# Mutating a nanobody against an archaeal LysR family regulator

The target is a LysR family transcriptional regulator from Archaea, possibly a single domain of it.

Target sequence: MKLKPKFKLWLEMDGKPIIGEGKADLLMEIYETGSLSAAARNLNISYRHAHEMVSELNERCGMEIIATEVGGASGGGTRLTKKGRKLVESYLAMKDGLENWLESQTI

Starting nanobody, numbered sequentially along the chain: QVQLQESGGGLVQAGGSLRLSCAASGSLSFVNKMGWYRQAPGKQRELLASITVGGNTNYADSVKDRFTISRDNAKNTVYLQINSLKPEDTAVYYCNSELYRAFGGKTDYWGQGTQVTVSS

Co-folded model of the target and the binder:
Amino acid sequence: MKLKPKFKLWLEMDGKPIIGEGKADLLMEIYETGSLSAAARNLNISYRHAHEMVSELNERCGMEIIATEVGGASGGGTRLTKKGRKLVESYLAMKDGLENWLESQTI
Amino acid sequence: QVQLQESGGGLVQAGGSLRLSCAASGSLSFVNKMGWYRQAPGKQRELLASITVGGNTNYADSVKDRFTISRDNAKNTVYLQINSLKPEDTAVYYCNSELYRAFGGKTDYWGQGTQVTVSS
């Protein structure tokens, strides 16, 4: 039997979860689409759930990670701020480092 | 959504050097790494060197003493310095960018390639 180890990674601040795989995926989809509703559809989650994730992230970080723009007749857009892009990049770099370490291990 | 353009190839005598460039444009967030590959006629494409966002480099054993990868973040450009060229280095050289995607996925973008020809 050969088992392959896996992990779940999330980053915390002051003991509170900030970002894990789900929020990182959502932020990447927001970056690509410019739309919270499109990002939610691509991730197969409800708009309400995606909205809650974004609101929680901004609140816990105490800064604007995701910004929403009112877009007139067809609704607004959603974008990552510079801080939001850096947060995702930090998460992905940490995840990549752990994956590389695990590949060098045997069980 | 990422476009890669290689340049710097050409004809060079054995023992010579070239500096290949790969200019990247488009949506460049969440890059995992960029790399250089080559493909000679009738052969499989092989990885030569890669560089992560954090600057960590990796080299194929066959080229590690002669090739150097570097990047200029301000220009979104990755370079491959190729020294002490041999006729067997003749190939089309390709730039690659690997981006993170949702669900733990990764997407590769490729340039069109630049020809390097080494004469004896």

All structures here are computer models, so read every effect on binding as a prediction rather than a measurement.

## 1. Phe103Pro

Does Phe103Pro in CDR3 make this a better or a worse binder?

Result: A worse one, by prediction. Phe103 rests against target Leu43, and its backbone hydrogen-bonds to target Asp25. The mutant has no reliable pose, perhaps because proline lacks a backbone NH to donate and restricts the loop's shape. The starting design remains the incumbent.

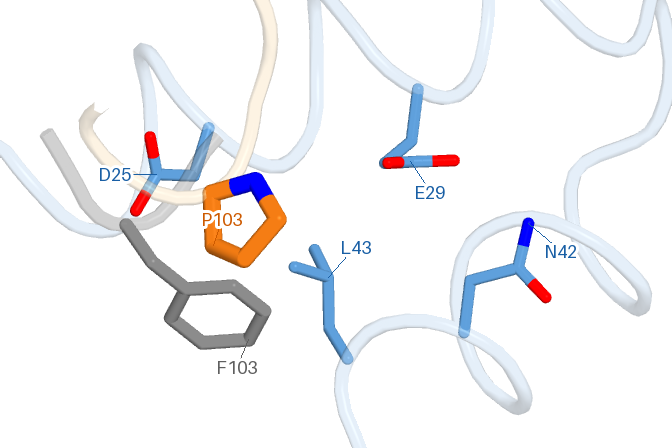
Phe103Pro near target Asp25, Asn42 and Leu43, with the old side chain gray, the new one orange and target residues blue. Only one of the repeated predictions is pictured each time, with dashes for its possible hydrogen bonds; the discussion ignores those that don't recur across predictions.

## 2. Gly54Ser and Phe103Arg

If Gly54Ser and Phe103Arg were made, would binding suffer?

Result: No, it is predicted to improve. In CDR2, Gly54 has no lasting contact, whereas Ser54 hydrogen-bonds to target Asp96, as binder Thr52 now does too. Arg103 keeps the contacts with target Asp25 and Leu43, and adds a hydrogen bond to the backbone of target Asn42. Either mutation could explain the gain, and both enter the incumbent.

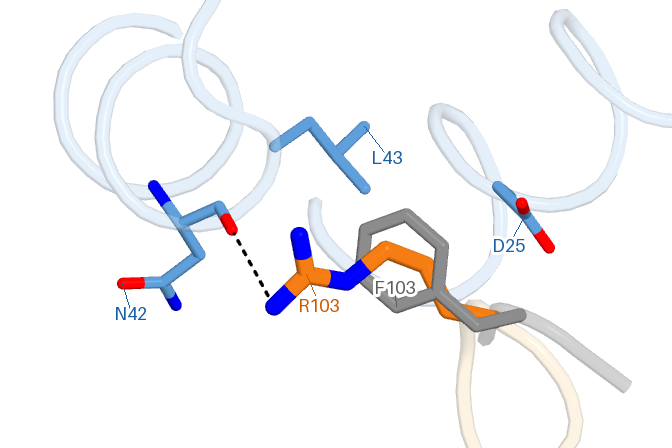
Phe103Arg beside target Asp25, Asn42 and Leu43.

## 3. Phe30Tyr, Val53Phe and Glu98Lys

How would binding shift if the binder took on Phe30Tyr, Val53Phe and Glu98Lys?

Result: It is expected to strengthen, in a shifted pose. In CDR1, Phe30 lies on target Met28, Tyr31, Val88, Glu89 and Leu92, while Tyr30 lies against Glu32. Position 53 leaves target Ala93 and Asp96 for Tyr31, Arg85 and Val88, so its new ring takes over part of the vacated patch.

Glu98 has no regular partner, and Lys98 only grazes target Asp96, though a positive charge may suit that acidic neighbor. Binder Thr52 and Ser54 move their hydrogen bonds from target Asp96 to Glu89. All three mutations are kept, with their separate contributions unknown.

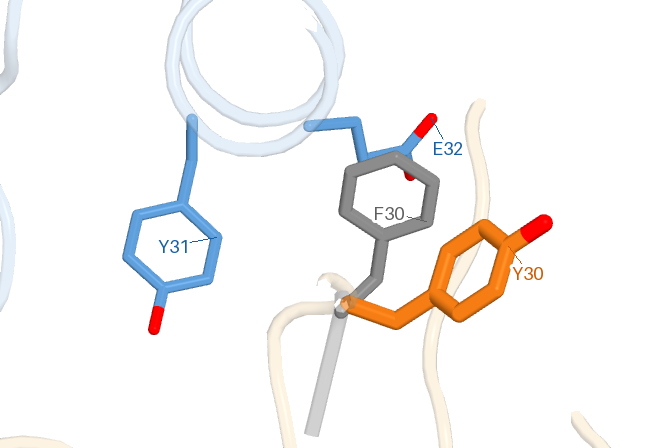
Phe30Tyr near target Tyr31 and Glu32, with the old binder laid onto the new pose.

## 4. Ser54Lys

Would Ser54Lys tighten or loosen the grip on the target?

Result: Loosen it greatly, the model predicts. Ser54 hydrogen-bonds to target Glu89 through both backbone and side chain, while the lysine mutant finds no dependable pose. Lysine could in principle pair with glutamate, but it is probably too long here, and it brings positive charge toward target Arg85 and Lys86. Ser54 stays.

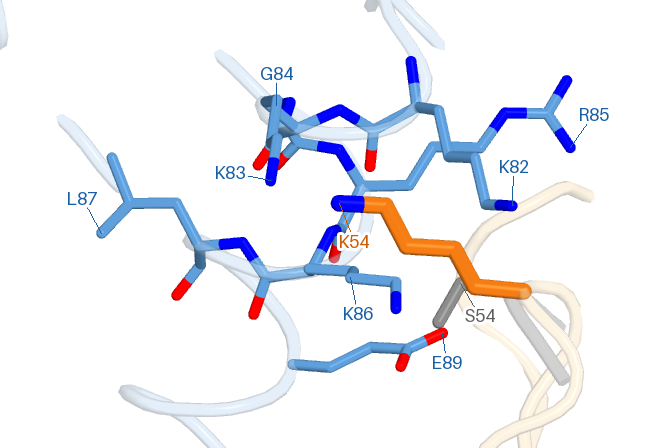
Ser54Lys near target Arg85, Lys86 and Glu89, with the mutant laid onto the earlier design's pose.

## 5. Ser29Phe, Ala102Pro and Lys106Tyr

Does a mutant with Ser29Phe, Ala102Pro and Lys106Tyr at least match the incumbent?

Result: No, its predicted binding falls far short. In the incumbent, Ser29 brushes target Tyr31 and Glu32, Ala102 sits against Asp25 and Glu29, and Lys106 forms salt bridges with Asp96 and Glu99. The mutant cannot be placed with confidence and is dropped. Losing those salt bridges is a plausible cause, but the three changes cannot be separated.

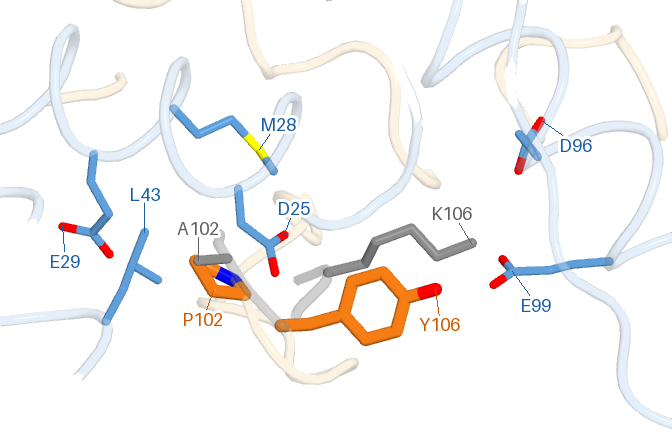
Ala102Pro and Lys106Tyr with target Asp25, Glu29, Asp96 and Glu99.

## 6. Ser29Asn, Thr52His and Tyr100Met

Do Ser29Asn, Thr52His and Tyr100Met make for a better or a worse binder?

Result: A much worse one in the prediction, with no trustworthy pose. Ser29 has only glancing contacts to lose. Thr52, however, hydrogen-bonds to target Glu89, and Tyr100 covers target Leu92 and Asp96 while hydrogen-bonding to the latter. A bulkier histidine or a flexible methionine may fit those places poorly, though neither is tested alone. The incumbent stands.

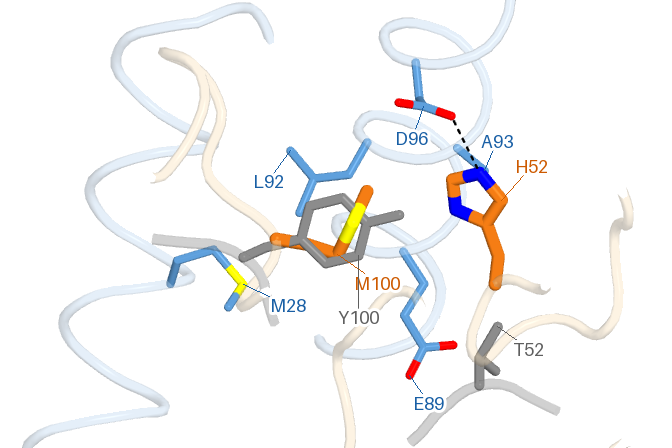
Tyr100Met and Thr52His with target Glu89, Leu92 and Asp96.

## 7. Ser54Asp

If Ser54Asp were made, would binding suffer?

Result: Yes, predicted binding suffers badly. Asp54 keeps the backbone hydrogen bond to target Glu89 and touches Lys86, but replaces serine's hydrogen-bonding hydroxyl with a negative charge close to Glu89. Nearby, binder Phe53 loses target Arg85, and new contacts elsewhere do not compensate. Together with the lysine result, this suggests a place for a small, neutral hydrogen-bond donor. Ser54 is retained.

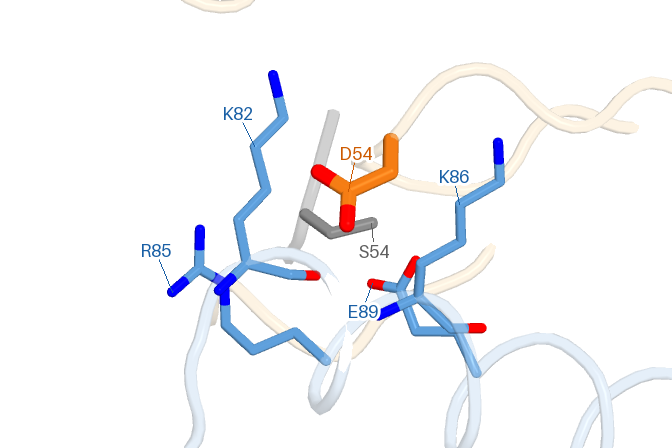
Ser54Asp among target Arg85, Lys86 and Glu89.

## 8. Asn56Ile

How would binding shift with Asn56Ile in CDR2?

Result: It is predicted to strengthen greatly. Asn56 hardly reaches target Glu89, whereas Ile56 settles against Lys86, Glu89 and Ser90. Binder Val31 also picks up target Val88. Even charged residues have hydrocarbon stems, and covering these with a branched nonpolar side chain probably explains the gain. Ile56 joins the incumbent.

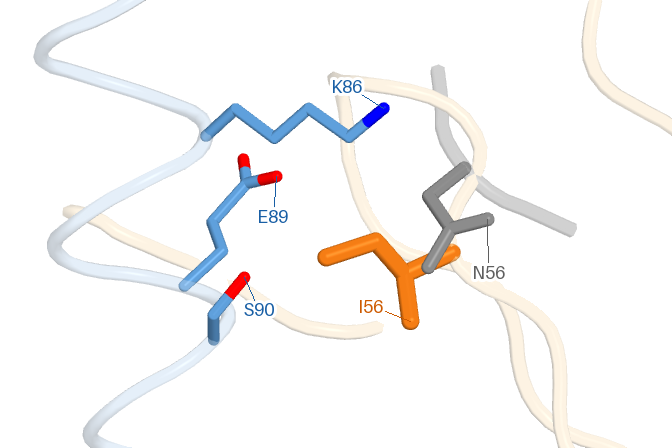
Asn56Ile beside target Lys86, Glu89 and Ser90.

## 9. Tyr30Ala

Would Tyr30Ala tighten or loosen the grip?

Result: Loosen it sharply, according to the model. Tyr30 leans on target Glu32, while Ala30 instead touches target Tyr31 and makes a backbone hydrogen bond to it. Binder Val31 loses target Val88, Phe53 loses a backbone hydrogen bond to Glu89, and Ala102 trades Asp25 for Met28 and Glu32. A larger side chain may be needed to seat the loops, so Tyr30 stays.

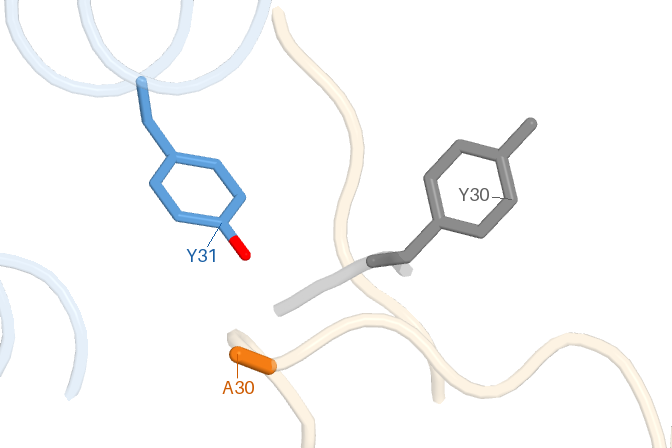
Tyr30Ala beside target Tyr31, with the old binder laid onto the new pose.

## 10. Val31Ile, Tyr100Phe and Ala102Pro

Is a mutant with Val31Ile, Tyr100Phe and Ala102Pro at least as good as the incumbent?

Result: Yes, and it is predicted to surpass it. Like valine, Ile31 contacts target Tyr31 and Val88, but it exchanges Met28 for Arg85 and Leu92. Phe100 still covers target Leu92 and Asp96, without tyrosine's hydrogen bond. Pro102 adds target Met28 to alanine's Asp25 and Glu29, and binder Arg101 gains a salt bridge with target Glu32.

Fuller nonpolar packing may be the reason, though no single mutation can be credited. All three carry forward. Proline at 102, also present in mutant 5, is evidently acceptable in this setting.

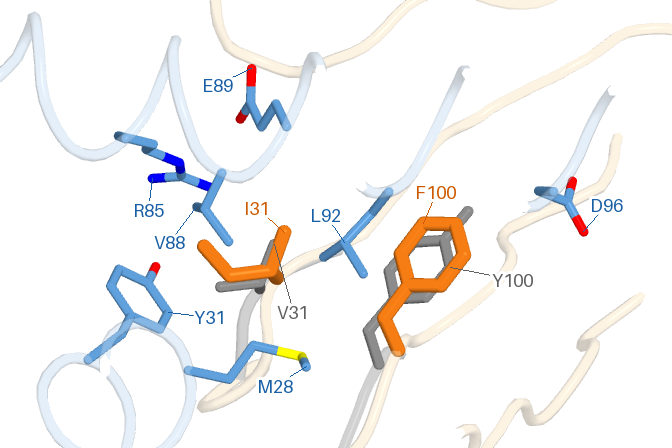
Val31Ile and Tyr100Phe with target Tyr31, Arg85, Val88, Leu92 and Asp96.

## 11. Tyr30Trp, Lys33Asp and Ile56Leu

Do Tyr30Trp, Lys33Asp and Ile56Leu give a better or a worse binder?

Result: A far worse one, as modeled. Trp30 gives up target Glu32 and only skims Tyr31. Asp33 cannot keep lysine's salt bridge with target Asp96 and just grazes Ala93. Leu56 loses isoleucine's close fit, merely brushing target Lys86 and Ser90. Binder Arg101 loses its salt bridge too. With contacts thinning at every mutated site, the blame cannot be assigned, and none of the mutations is kept.

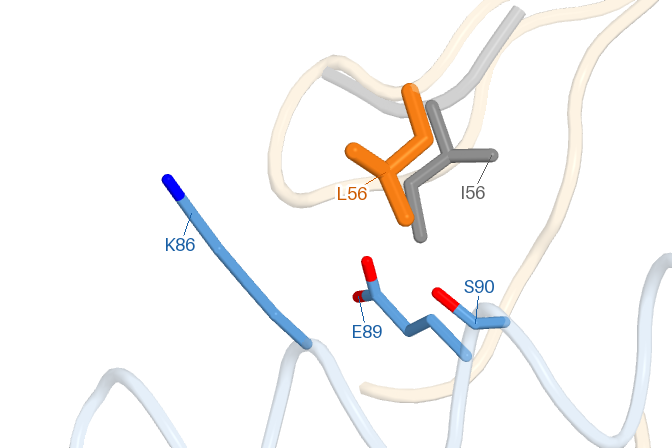
Ile56Leu beside target Lys86, Glu89 and Ser90.

## 12. Arg103Tyr

If Arg103Tyr were made, would binding suffer?

Result: Yes, severely, by prediction. Arg103 bonds through its backbone to target Asp25, lies against Leu43 and hydrogen-bonds to that residue's backbone. Tyr103 ends up elsewhere, against target Lys82, Arg85 and Lys86, with a hydrogen bond to the Lys82 backbone. Binder Arg101 also loses its salt bridge. Arginine's reach and donor groups may help hold CDR3 in this pose, although the starting phenylalanine did reach Leu43. Arg103 remains.

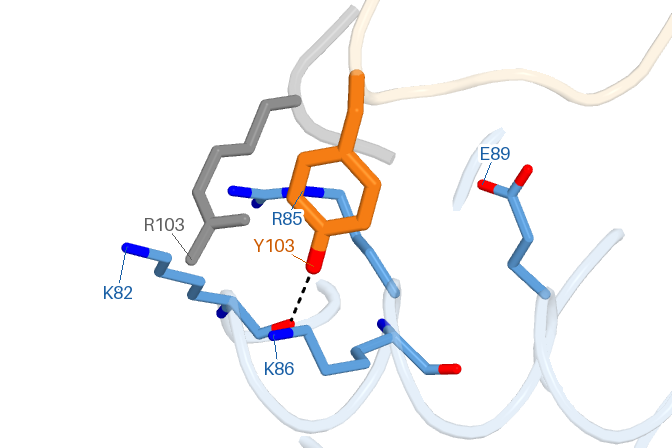
Arg103Tyr near target Lys82, Arg85 and Lys86, with the old binder laid onto the new pose.

## 13. Arg101Ala

How would binding shift if the binder took on Arg101Ala?

Result: It is expected to weaken greatly. Arg101 lies along target Glu32 and forms a salt bridge with it, while Ala101 makes no persistent contact. A new salt bridge between binder Arg103 and target Glu29 does not make up the loss. Arginine's length and charge probably both matter, and it is retained.

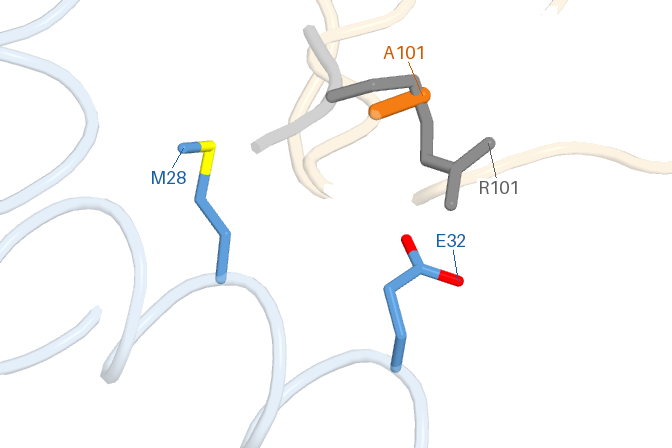
Arg101Ala near target Met28 and Glu32.

## 14. Tyr30Leu and Lys98Arg

Would Tyr30Leu and Lys98Arg tighten or loosen the grip?

Result: Neither, as predicted binding is about the same. Leu30 rests on target Glu32 as tyrosine does, suggesting that a ring is not essential. Arg98 forms a salt bridge with target Asp96, where Lys98 simply makes contact. The pair brings no clear gain, though opposing effects could cancel, and the incumbent is unchanged.

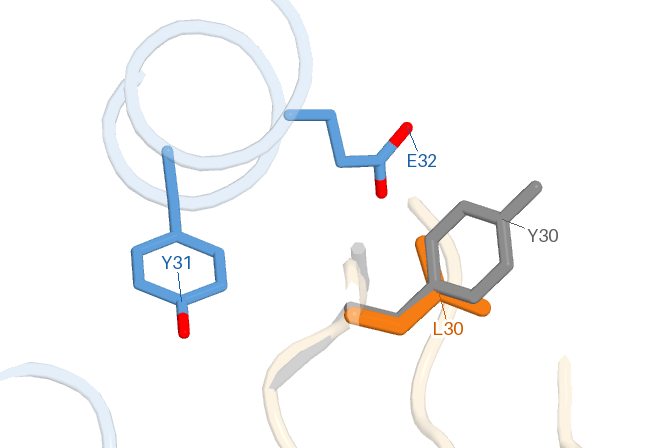
Tyr30Leu beside target Tyr31 and Glu32.

## 15. Ser29Phe, Tyr30Gly and Ile56Phe

Does a mutant with Ser29Phe, Tyr30Gly and Ile56Phe measure up to the incumbent?

Result: No, it is predicted to fall far below it, and no convincing pose emerges. Phe29 adds bulk where serine only skirts target Tyr31 and Glu32. Gly30 removes the side chain that meets Glu32, echoing the alanine mutant. Phe56 puts a broad ring where isoleucine fits against target Lys86, Glu89 and Ser90. Any of these could be responsible, and all are discarded.

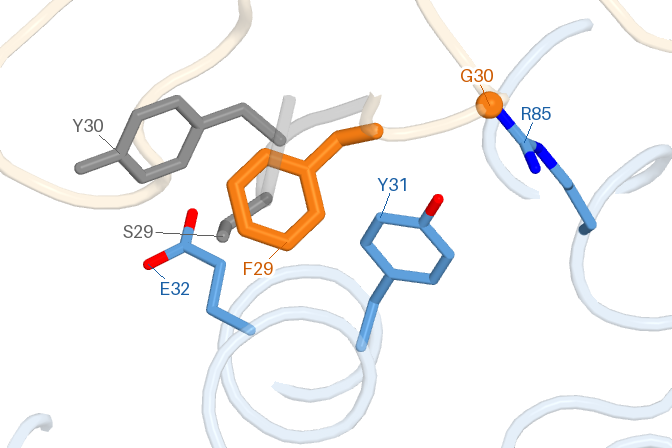
Ser29Phe and Tyr30Gly near target Tyr31, Glu32 and Arg85, with the mutant laid onto the earlier design's pose.

## 16. Pro102Thr

Does Pro102Thr make this a better or a worse binder?

Result: A much worse one, the model predicts. Pro102 nestles against target Asp25, Met28 and Glu29, while Thr102 holds no stable contact. Binder Tyr30 loses target Glu32, and Ile31 loses Val88 and Leu92 while gaining Met28. New salt bridges from binder Lys98 and Arg103 do not compensate. Since alanine also packs here, the site probably prefers a compact nonpolar residue. Pro102 stays.

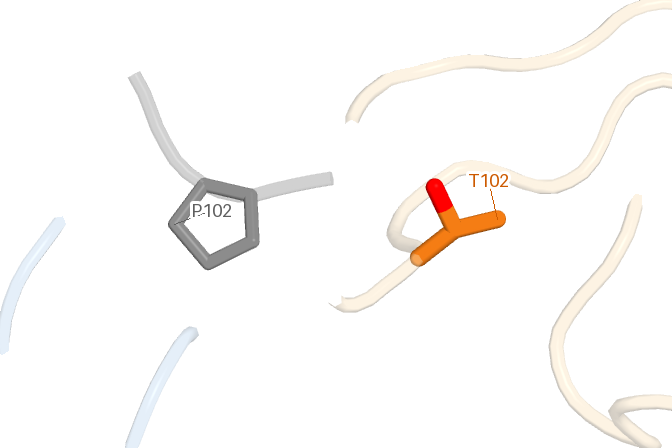
Pro102Thr, with the old binder laid onto the new pose and no target residue close enough to be drawn.

## What this target wants

The best design is mutant 10, which has a confidently modeled interface and is predicted to bind far better than the starting nanobody.

Its sequence: QVQLQESGGGLVQAGGSLRLSCAASGSLSYINKMGWYRQAPGKQRELLASITFSGITNYADSVKDRFTISRDNAKNTVYLQINSLKPEDTAVYYCNSKLFRPRGGKTDYWGQGTQVTVSS

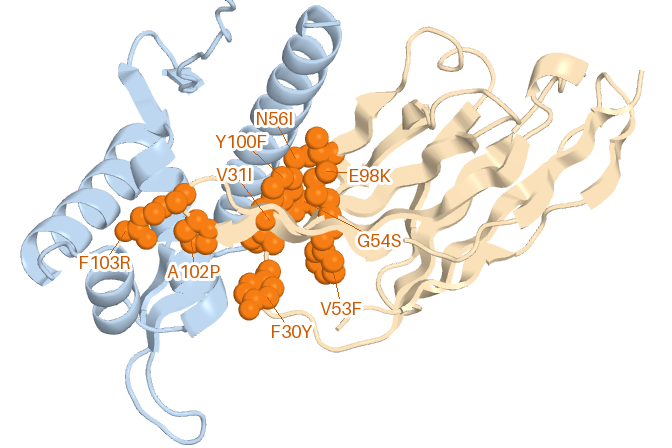
The whole final complex, with the target pale blue, the binder pale orange and side chains that differ from the start as orange spheres.

On this helical surface, the predictions favor nonpolar packing combined with positive charges. Binder Ile31 and Phe100 cover the patch around target Tyr31, Val88 and Leu92, and Phe53 lies on Arg85. The clearest single gain comes from Ile56 against target Lys86, Glu89 and Ser90. Binder position 102 suits a compact nonpolar residue, and position 30 one large enough to reach target Glu32, such as tyrosine or leucine.

The target's acidic residues favor complementary partners: binder Arg101 for Glu32, Lys33 for Asp96, and Lys106 for Asp96 and Glu99, although those lysines are only replaced alongside other mutations. Small hydroxyl side chains at binder positions 52 and 54 suit target Glu89, and Arg103 links to target Asp25 and Leu43.

The predictions argue against lysine or aspartate at binder position 54, alanine at 30 or 101, threonine at 102, and proline or tyrosine at 103. They also show that a new hydrogen bond or salt bridge may not make up for packing lost elsewhere.